Mutations in a nanobody directed at a FeoC domain-containing protein

The target was the transcriptional regulator HTH-type FeoC domain-containing protein from Pseudomonadota.

Target sequence: MTPSELRDYLKQHHQASLADLAIHFNSDPQAVKAAMHTWIRKGMASETAASSGCAKGCCECKPENITVYRWLS

Starting nanobody, numbered sequentially along the chain: QVQLQESGGGLEQPGGSLRLSCATSGVLSSFSSVGWYRQAPGKQRELVATFDRRGVEVYADFVEGRFTISRDNAKNTVYLQMNGLRPEDTAVYYCHAFHYDRSRRERYNYWGQGTQVTVSS

This is the structural model for those sequences.
């Protein structure tokens, strides 16, 4: 997937988890994270990680499940 | 049972170059992505570069244009050309393949054994 594809998806959906993006684009979550840095550096998207500890169980604490991207414009 | 075999690591001087190779037992185009990670002592493993089935390349910010990922589909081999090496590039470099099977809703991660790259200060 390209940074532009990530932008278009987030513009349409307003926000998405790293896991959702990786599944949608059939991509390694770390590659999605690296490509999102393009928009984060420009201040056009934000990255937020839930940091409150994993109260729901071990599987939901994976970085891709707790990382959320949001389009800022 | 995918097997990944890295080669090409070694000792270099700052500013030097190395080319890493990863031979895969599977067809490269069957993976969702193939690429390289690295792990320095005491640090978490981190993405270096990867490309997807379409050939779209993604690089970590620290690469800063110094490394180039490439492939030879006929040989099922992935390469990492590393130029402008720095002491902080010292790490074990791992070949990595990723596949998401949509019908089974399963993620598959395959790792090589790693090849040591050392850049003397």

All structures and binding effects reported here were predicted by computation, and none was measured.

Step 1. V56I and E106R were applied to the starting nanobody, which served as the first reference, or best design so far. Val56 in CDR2 lay against the target's Thr2, while Glu106 in CDR3 had no lasting contact. Put simply, the pair was predicted to make the binder stick more tightly, and this variant became the reference. Ile56 reached the target's Met1 as well as Thr2, whereas Arg106 remained unengaged. The extra methyl group plausibly improved coverage of the target's N-terminus, although the charge reversal at 106 may also have contributed.

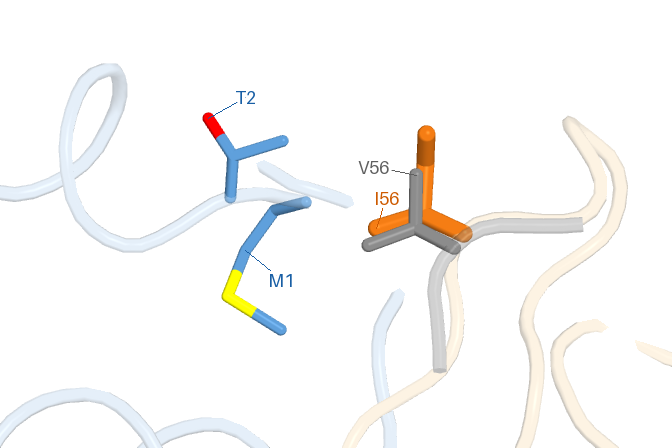
V56I beside the target's Met1 and Thr2, with the old side chain in gray, the new one in orange and target residues in blue. The close-ups each come from a single predicted structure, whose polar contacts are dashed; the text counts only contacts that most of the models share.

Step 2. S33R replaced a CDR1 serine that only grazed the target's Asp28. The modelled complex was likely much looser than with the reference, and the mutation was discarded. No reliable binding arrangement emerged. Although arginine can pair with aspartate, the site probably lacked room for so long a side chain.

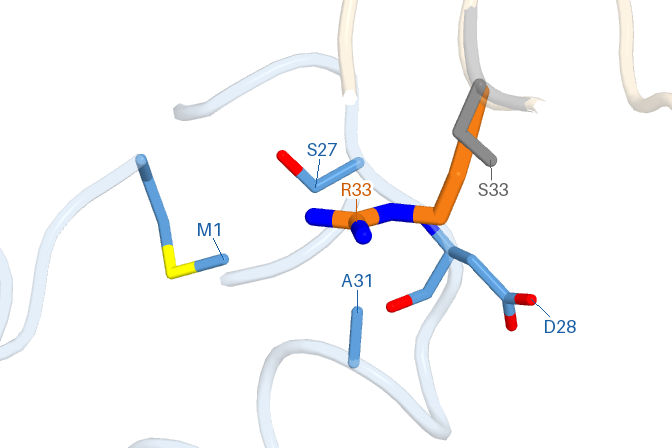
S33R laid onto the earlier pose, near the target's Met1, Ser27, Asp28 and Ala31.

Step 3. R107E reversed the charge of a CDR3 arginine that rested on the target's Glu64 and formed a salt bridge with it. Introducing the mutation raised the predicted affinity, and it was carried forward. Glu107 now sat close to the like charge of Glu64. The contacts did not explain the gain, since an apparent attraction had given way to an apparent repulsion.

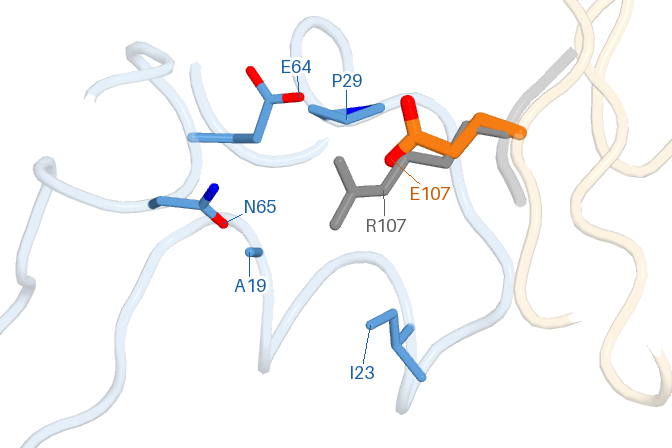
R107E with the target's Ile23, Pro29, Glu64 and Asn65.

Step 4. R53S and I56M both altered CDR2, where Arg53 brushed the target's Asn26 and Ile56 covered Met1 and Thr2. Predicted binding was far worse than that of the reference, and neither mutation was kept. Ser53 lay against Asn26 and hydrogen-bonded to its backbone, and the binder's Ser33 settled onto Asp28. However, Met56 scarcely reached Met1 and Thr2, and the binder's Thr50 lost contact with Ala31. The lost packing may have outweighed the new contacts, though the effects of the two mutations could not be separated.

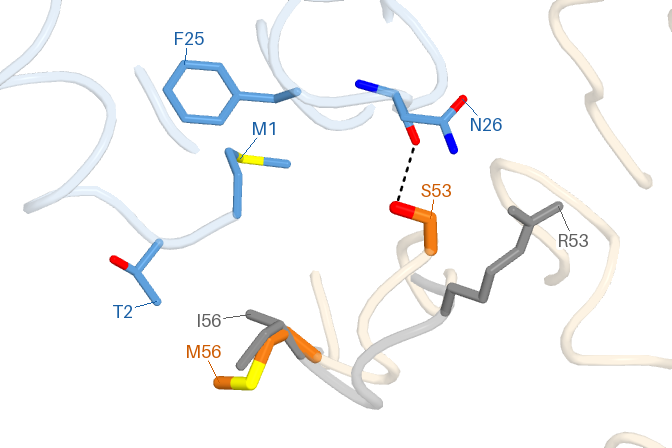
I56M and R53S with the target's Met1, Thr2, Phe25 and Asn26.

Step 5. F98Y and H99Y changed adjacent CDR3 residues. Phe98 lay across the target's Ser27, Asp28 and Pro29, while His99 had no persistent partner. Computed affinity improved, and the double mutant became the reference. Tyr98 covered the same stretch, and Tyr99 stayed unengaged. Elsewhere, the binder's Ser33 came to rest on Asp28, and its Glu107 formed a salt bridge with the target's Lys62. A small reseating of the loops may have been responsible, but neither tyrosine could be credited alone.

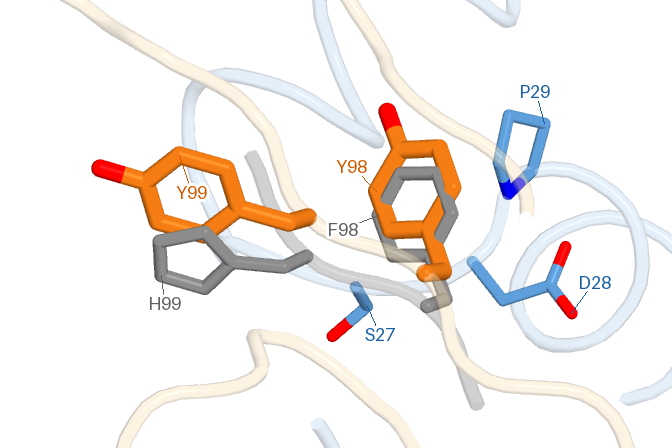
F98Y and H99Y with the target's Ser27, Asp28 and Pro29.

Step 6. R54E and E107Y were made together. Arg54 in CDR2 formed a salt bridge with the target's Glu5, and Glu107 paired with Lys62 while lying near Glu64. The resulting nanobody was predicted to be a much looser binder than the reference and was set aside. It adopted a different pose, with Glu54 hydrogen-bonded to the target's Ser4 and paired with Arg7, and Tyr107 just grazing Glu5. Repulsion between Glu54 and Glu5 may have disfavored the original pose, although a role for the tyrosine could not be excluded.

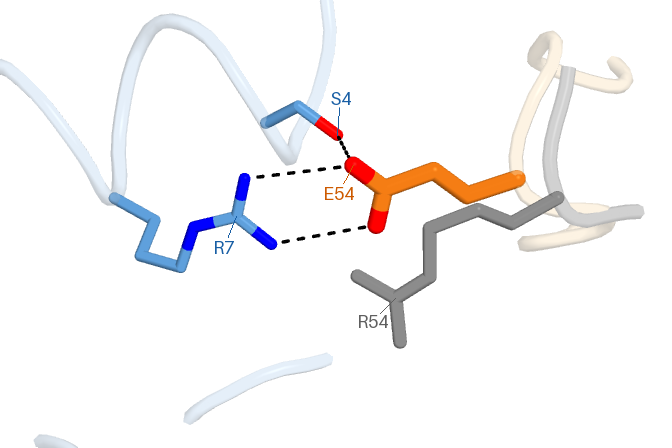
R54E with the target's Ser4 and Arg7, the old binder laid onto the new pose.

Step 7. I56V and Y98F restored two starting residues, removing the isoleucine on the target's Met1 and Thr2 and the tyrosine on Ser27, Asp28 and Pro29. Put simply, the binder was expected to stick far less tightly, and the reference stood. Val56 touched only Thr2, while Phe98 kept the tyrosine's partners. The binder's Ser33 lost both its packing on Asp28 and a hydrogen bond to that residue's backbone, and framework Leu47 left Ala31. Ile56, Tyr98 or both therefore seemed to help seat the wider interface.

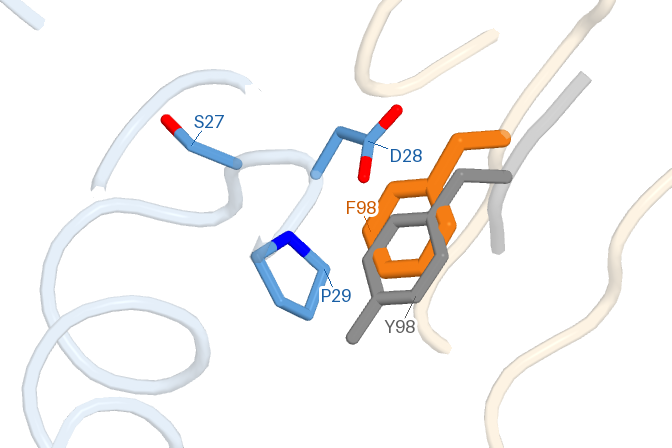
Y98F with the target's Ser27, Asp28 and Pro29.

Step 8. Y100E replaced a CDR3 tyrosine that leaned on the target's Ile23. The predicted complex was likely far looser than with the reference, so Tyr100 was retained. The variant could not be placed on the target with confidence. An aromatic ring offers isoleucine a broad nonpolar surface, whereas a carboxylate prefers water, which probably accounted for the loss.

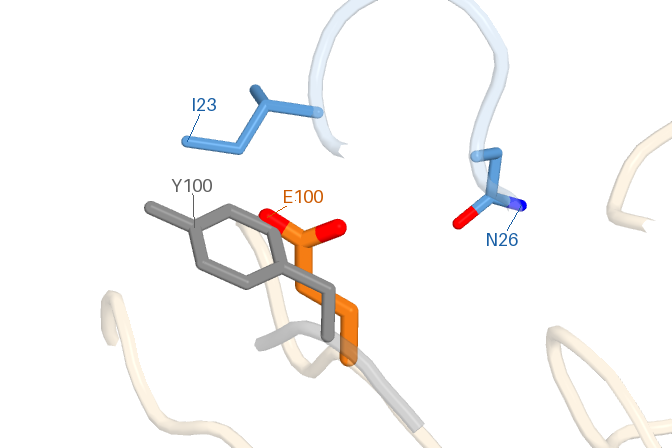
Y100E laid onto the earlier pose, near the target's Ile23 and Asn26.

Step 9. S32R and I56N were combined. Ser32 in CDR1 nestled against the target's Asn26 and hydrogen-bonded to it, while Ile56 covered Met1 and Thr2. Introducing the pair sharply lowered the predicted affinity, and both were dropped. No dependable pose was found. Arginine may have crowded Asn26, and polar asparagine may have been a poor partner for Met1; either could have sufficed.

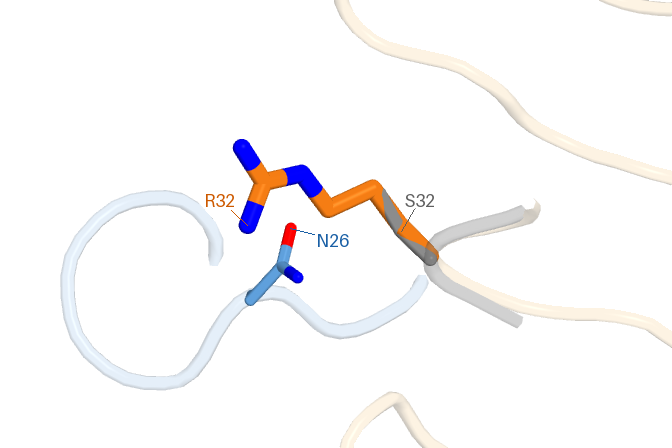
S32R laid onto the earlier pose, beside the target's Asn26.

Step 10. R54K and Y98R altered the arginine paired with the target's Glu5 and the tyrosine spanning Ser27 to Pro29. Computed binding was much worse than that of the reference, which was kept. The position of the variant on the target was uncertain. Because lysine preserved the positive charge at 54, loss of the ring at 98 seemed the likelier cause, but this step did not isolate it.

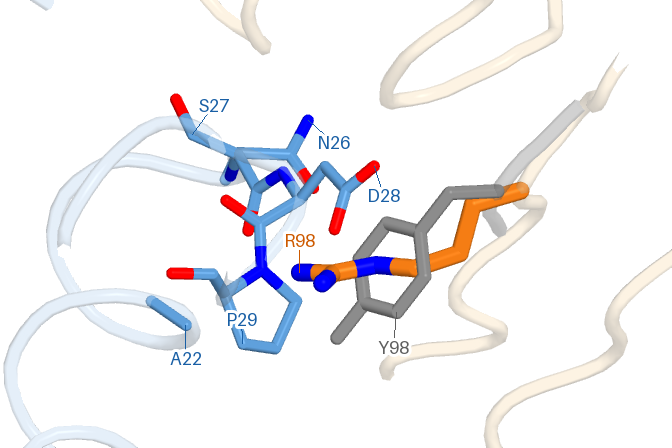
Y98R laid onto the earlier pose, near the target's Asn26, Ser27, Asp28 and Pro29.

Step 11. S33Y and R102A changed CDR1 and CDR3, respectively. Ser33 sat against the target's Asp28 and hydrogen-bonded to its backbone, and Arg102 did the same with Ile23. Predicted affinity was greatly reduced, and the pair was not adopted. No convincing complex was obtained. Tyrosine was probably too bulky for position 33, as arginine had appeared to be, while alanine could not supply the reach or hydrogen-bond donors of the Arg102 side chain. Their shares of the loss remained unknown.

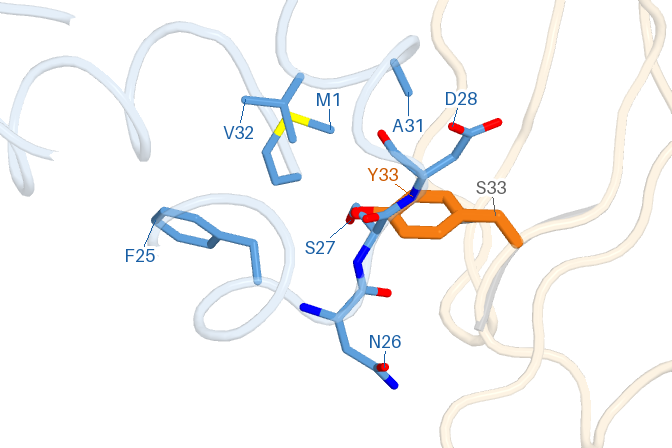
S33Y laid onto the earlier pose, near the target's Met1, Asn26, Ser27, Asp28 and Ala31.

Step 12. Y98E alone replaced the ring lying over the target's Ser27, Asp28 and Pro29. The resulting nanobody was modelled as a far looser binder than the reference and was discarded. It had no well-defined pose. Glutamate removed a flat surface suited to packing on proline and probably brought a negative charge close to Asp28. This result supported the inference that position 98 favored an aromatic residue.

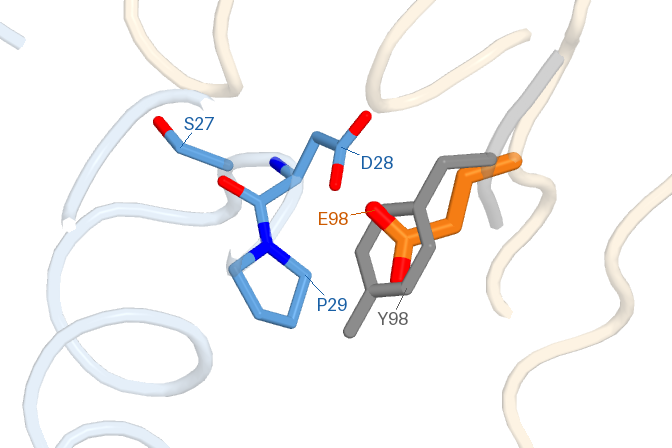
Y98E laid onto the earlier pose, over the target's Ser27, Asp28 and Pro29.

Step 13. V58Y and E107H replaced a CDR2 valine resting on the target's helical Ala31 and the glutamate lying between Lys62 and Glu64. Put simply, the two were predicted to make the binder stick much less tightly, and neither was carried forward. The docking of this variant was unreliable. A tyrosine may not have fitted where valine met the helix so closely, although the histidine, which gave up the salt bridge, could also have contributed.

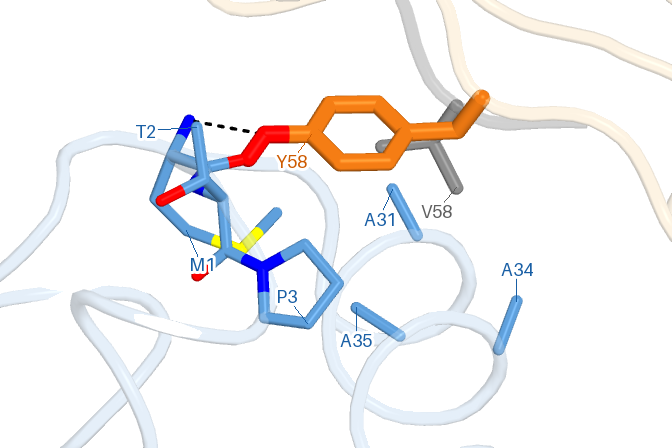
V58Y with the target's Met1, Thr2, Pro3, Ala31, Ala34 and Ala35.

Step 14. E107T, made alone, removed the glutamate that paired with the target's Lys62 and lay near Glu64. The modelled complex was likely about as tight as with the reference, which stayed in place. Thr107 made no lasting contact. The attraction to Lys62 and the repulsion from Glu64 may have roughly cancelled, or both may have been weak. The gain in step 3 thus perhaps owed more to removing arginine than to adding glutamate.

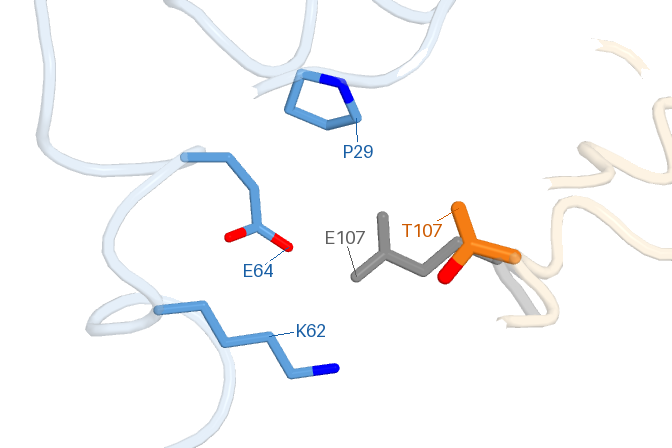
E107T with the target's Pro29, Lys62 and Glu64.

Step 15. R53Q replaced the CDR2 arginine that only lightly touched the target's Asn26. Introducing it left the predicted affinity essentially unchanged, and the reference was retained. Gln53 hydrogen-bonded to Asn26, but the binder's Ser33 no longer packed on Asp28, and Glu107 lost its salt bridge to Lys62. These changes may have offset one another. Arg53 appeared dispensable, which pointed toward I56M in step 4, though serine had never been tested alone.

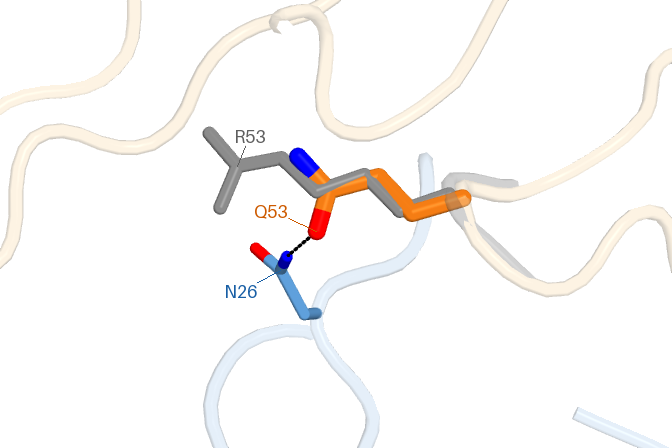
R53Q beside the target's Asn26.

Step 16. S33Q and Y98T altered residues that converged on the target's Asp28, Ser33 through packing and a backbone hydrogen bond, and Tyr98 by covering it along with Ser27 and Pro29. Predicted binding was far worse than that of the reference, and the pair was rejected. No trustworthy pose resulted. Enlarging residue 33 and removing the ring at 98 each matched earlier losses, so either or both may have been responsible.

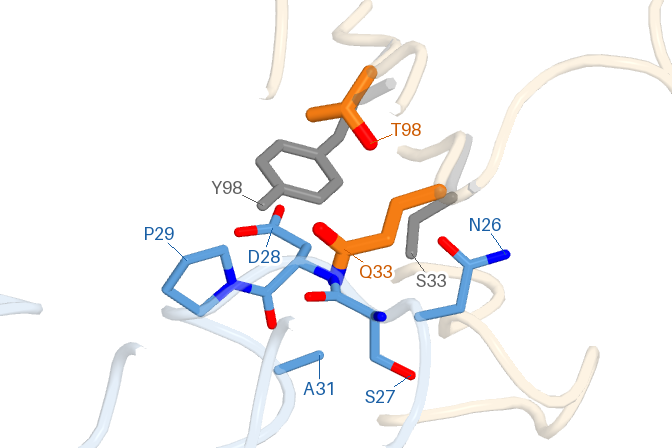
S33Q and Y98T laid onto the earlier pose, near the target's Asn26, Ser27, Asp28, Pro29 and Ala31.

The best design overall was that of step 5, which carried V56I, F98Y, H99Y, E106R and R107E. It was predicted to bind far better than the starting nanobody, and its interface was modelled with confidence.

Final sequence: QVQLQESGGGLEQPGGSLRLSCATSGVLSSFSSVGWYRQAPGKQRELVATFDRRGIEVYADFVEGRFTISRDNAKNTVYLQMNGLRPEDTAVYYCHAYYYDRSRRREYNYWGQGTQVTVSS

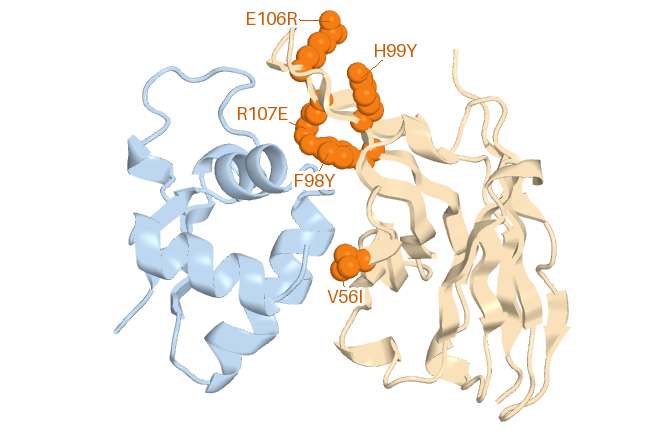
The final complex, with the target in pale blue, the binder in pale orange and the side chains that differ from the start as orange spheres.

The predictions favored a binder fitted closely around the target's Asn26 to Ala31. In the final model, the binder's Ser32 hydrogen-bonded to Asn26, and its Ser33, Tyr37 and His96 to Asp28. Tyr98 covered Ser27 to Pro29, Tyr37 and Leu47 met Gln30, and Leu47, Thr50 and Val58 rested on Ala31. Around this core, the binder's Ile56 and Asp52 held the target's N-terminus, Tyr100 and Arg102 engaged Ile23, and Arg54 and Asp61 formed salt bridges with Glu5 and Arg41, respectively. Of these, Tyr37, Leu47, Thr50, Asp52, Asp61 and His96 were never varied.

The clearest predicted preferences, each supported by a single mutation, were for a small residue at binder position 33 and for aromatic rings at 98 and 100. Paired mutations suggested, less firmly, keeping serine at 32, arginine at 54 and 102, isoleucine at 56 and compact valine at 58. Position 53 tolerated glutamine, and 107 did better with glutamate than with arginine while accepting threonine about equally. The predictions argued against bulk at 33, against replacing either ring with a charged side chain, and against judging a design by any one salt bridge or hydrogen bond.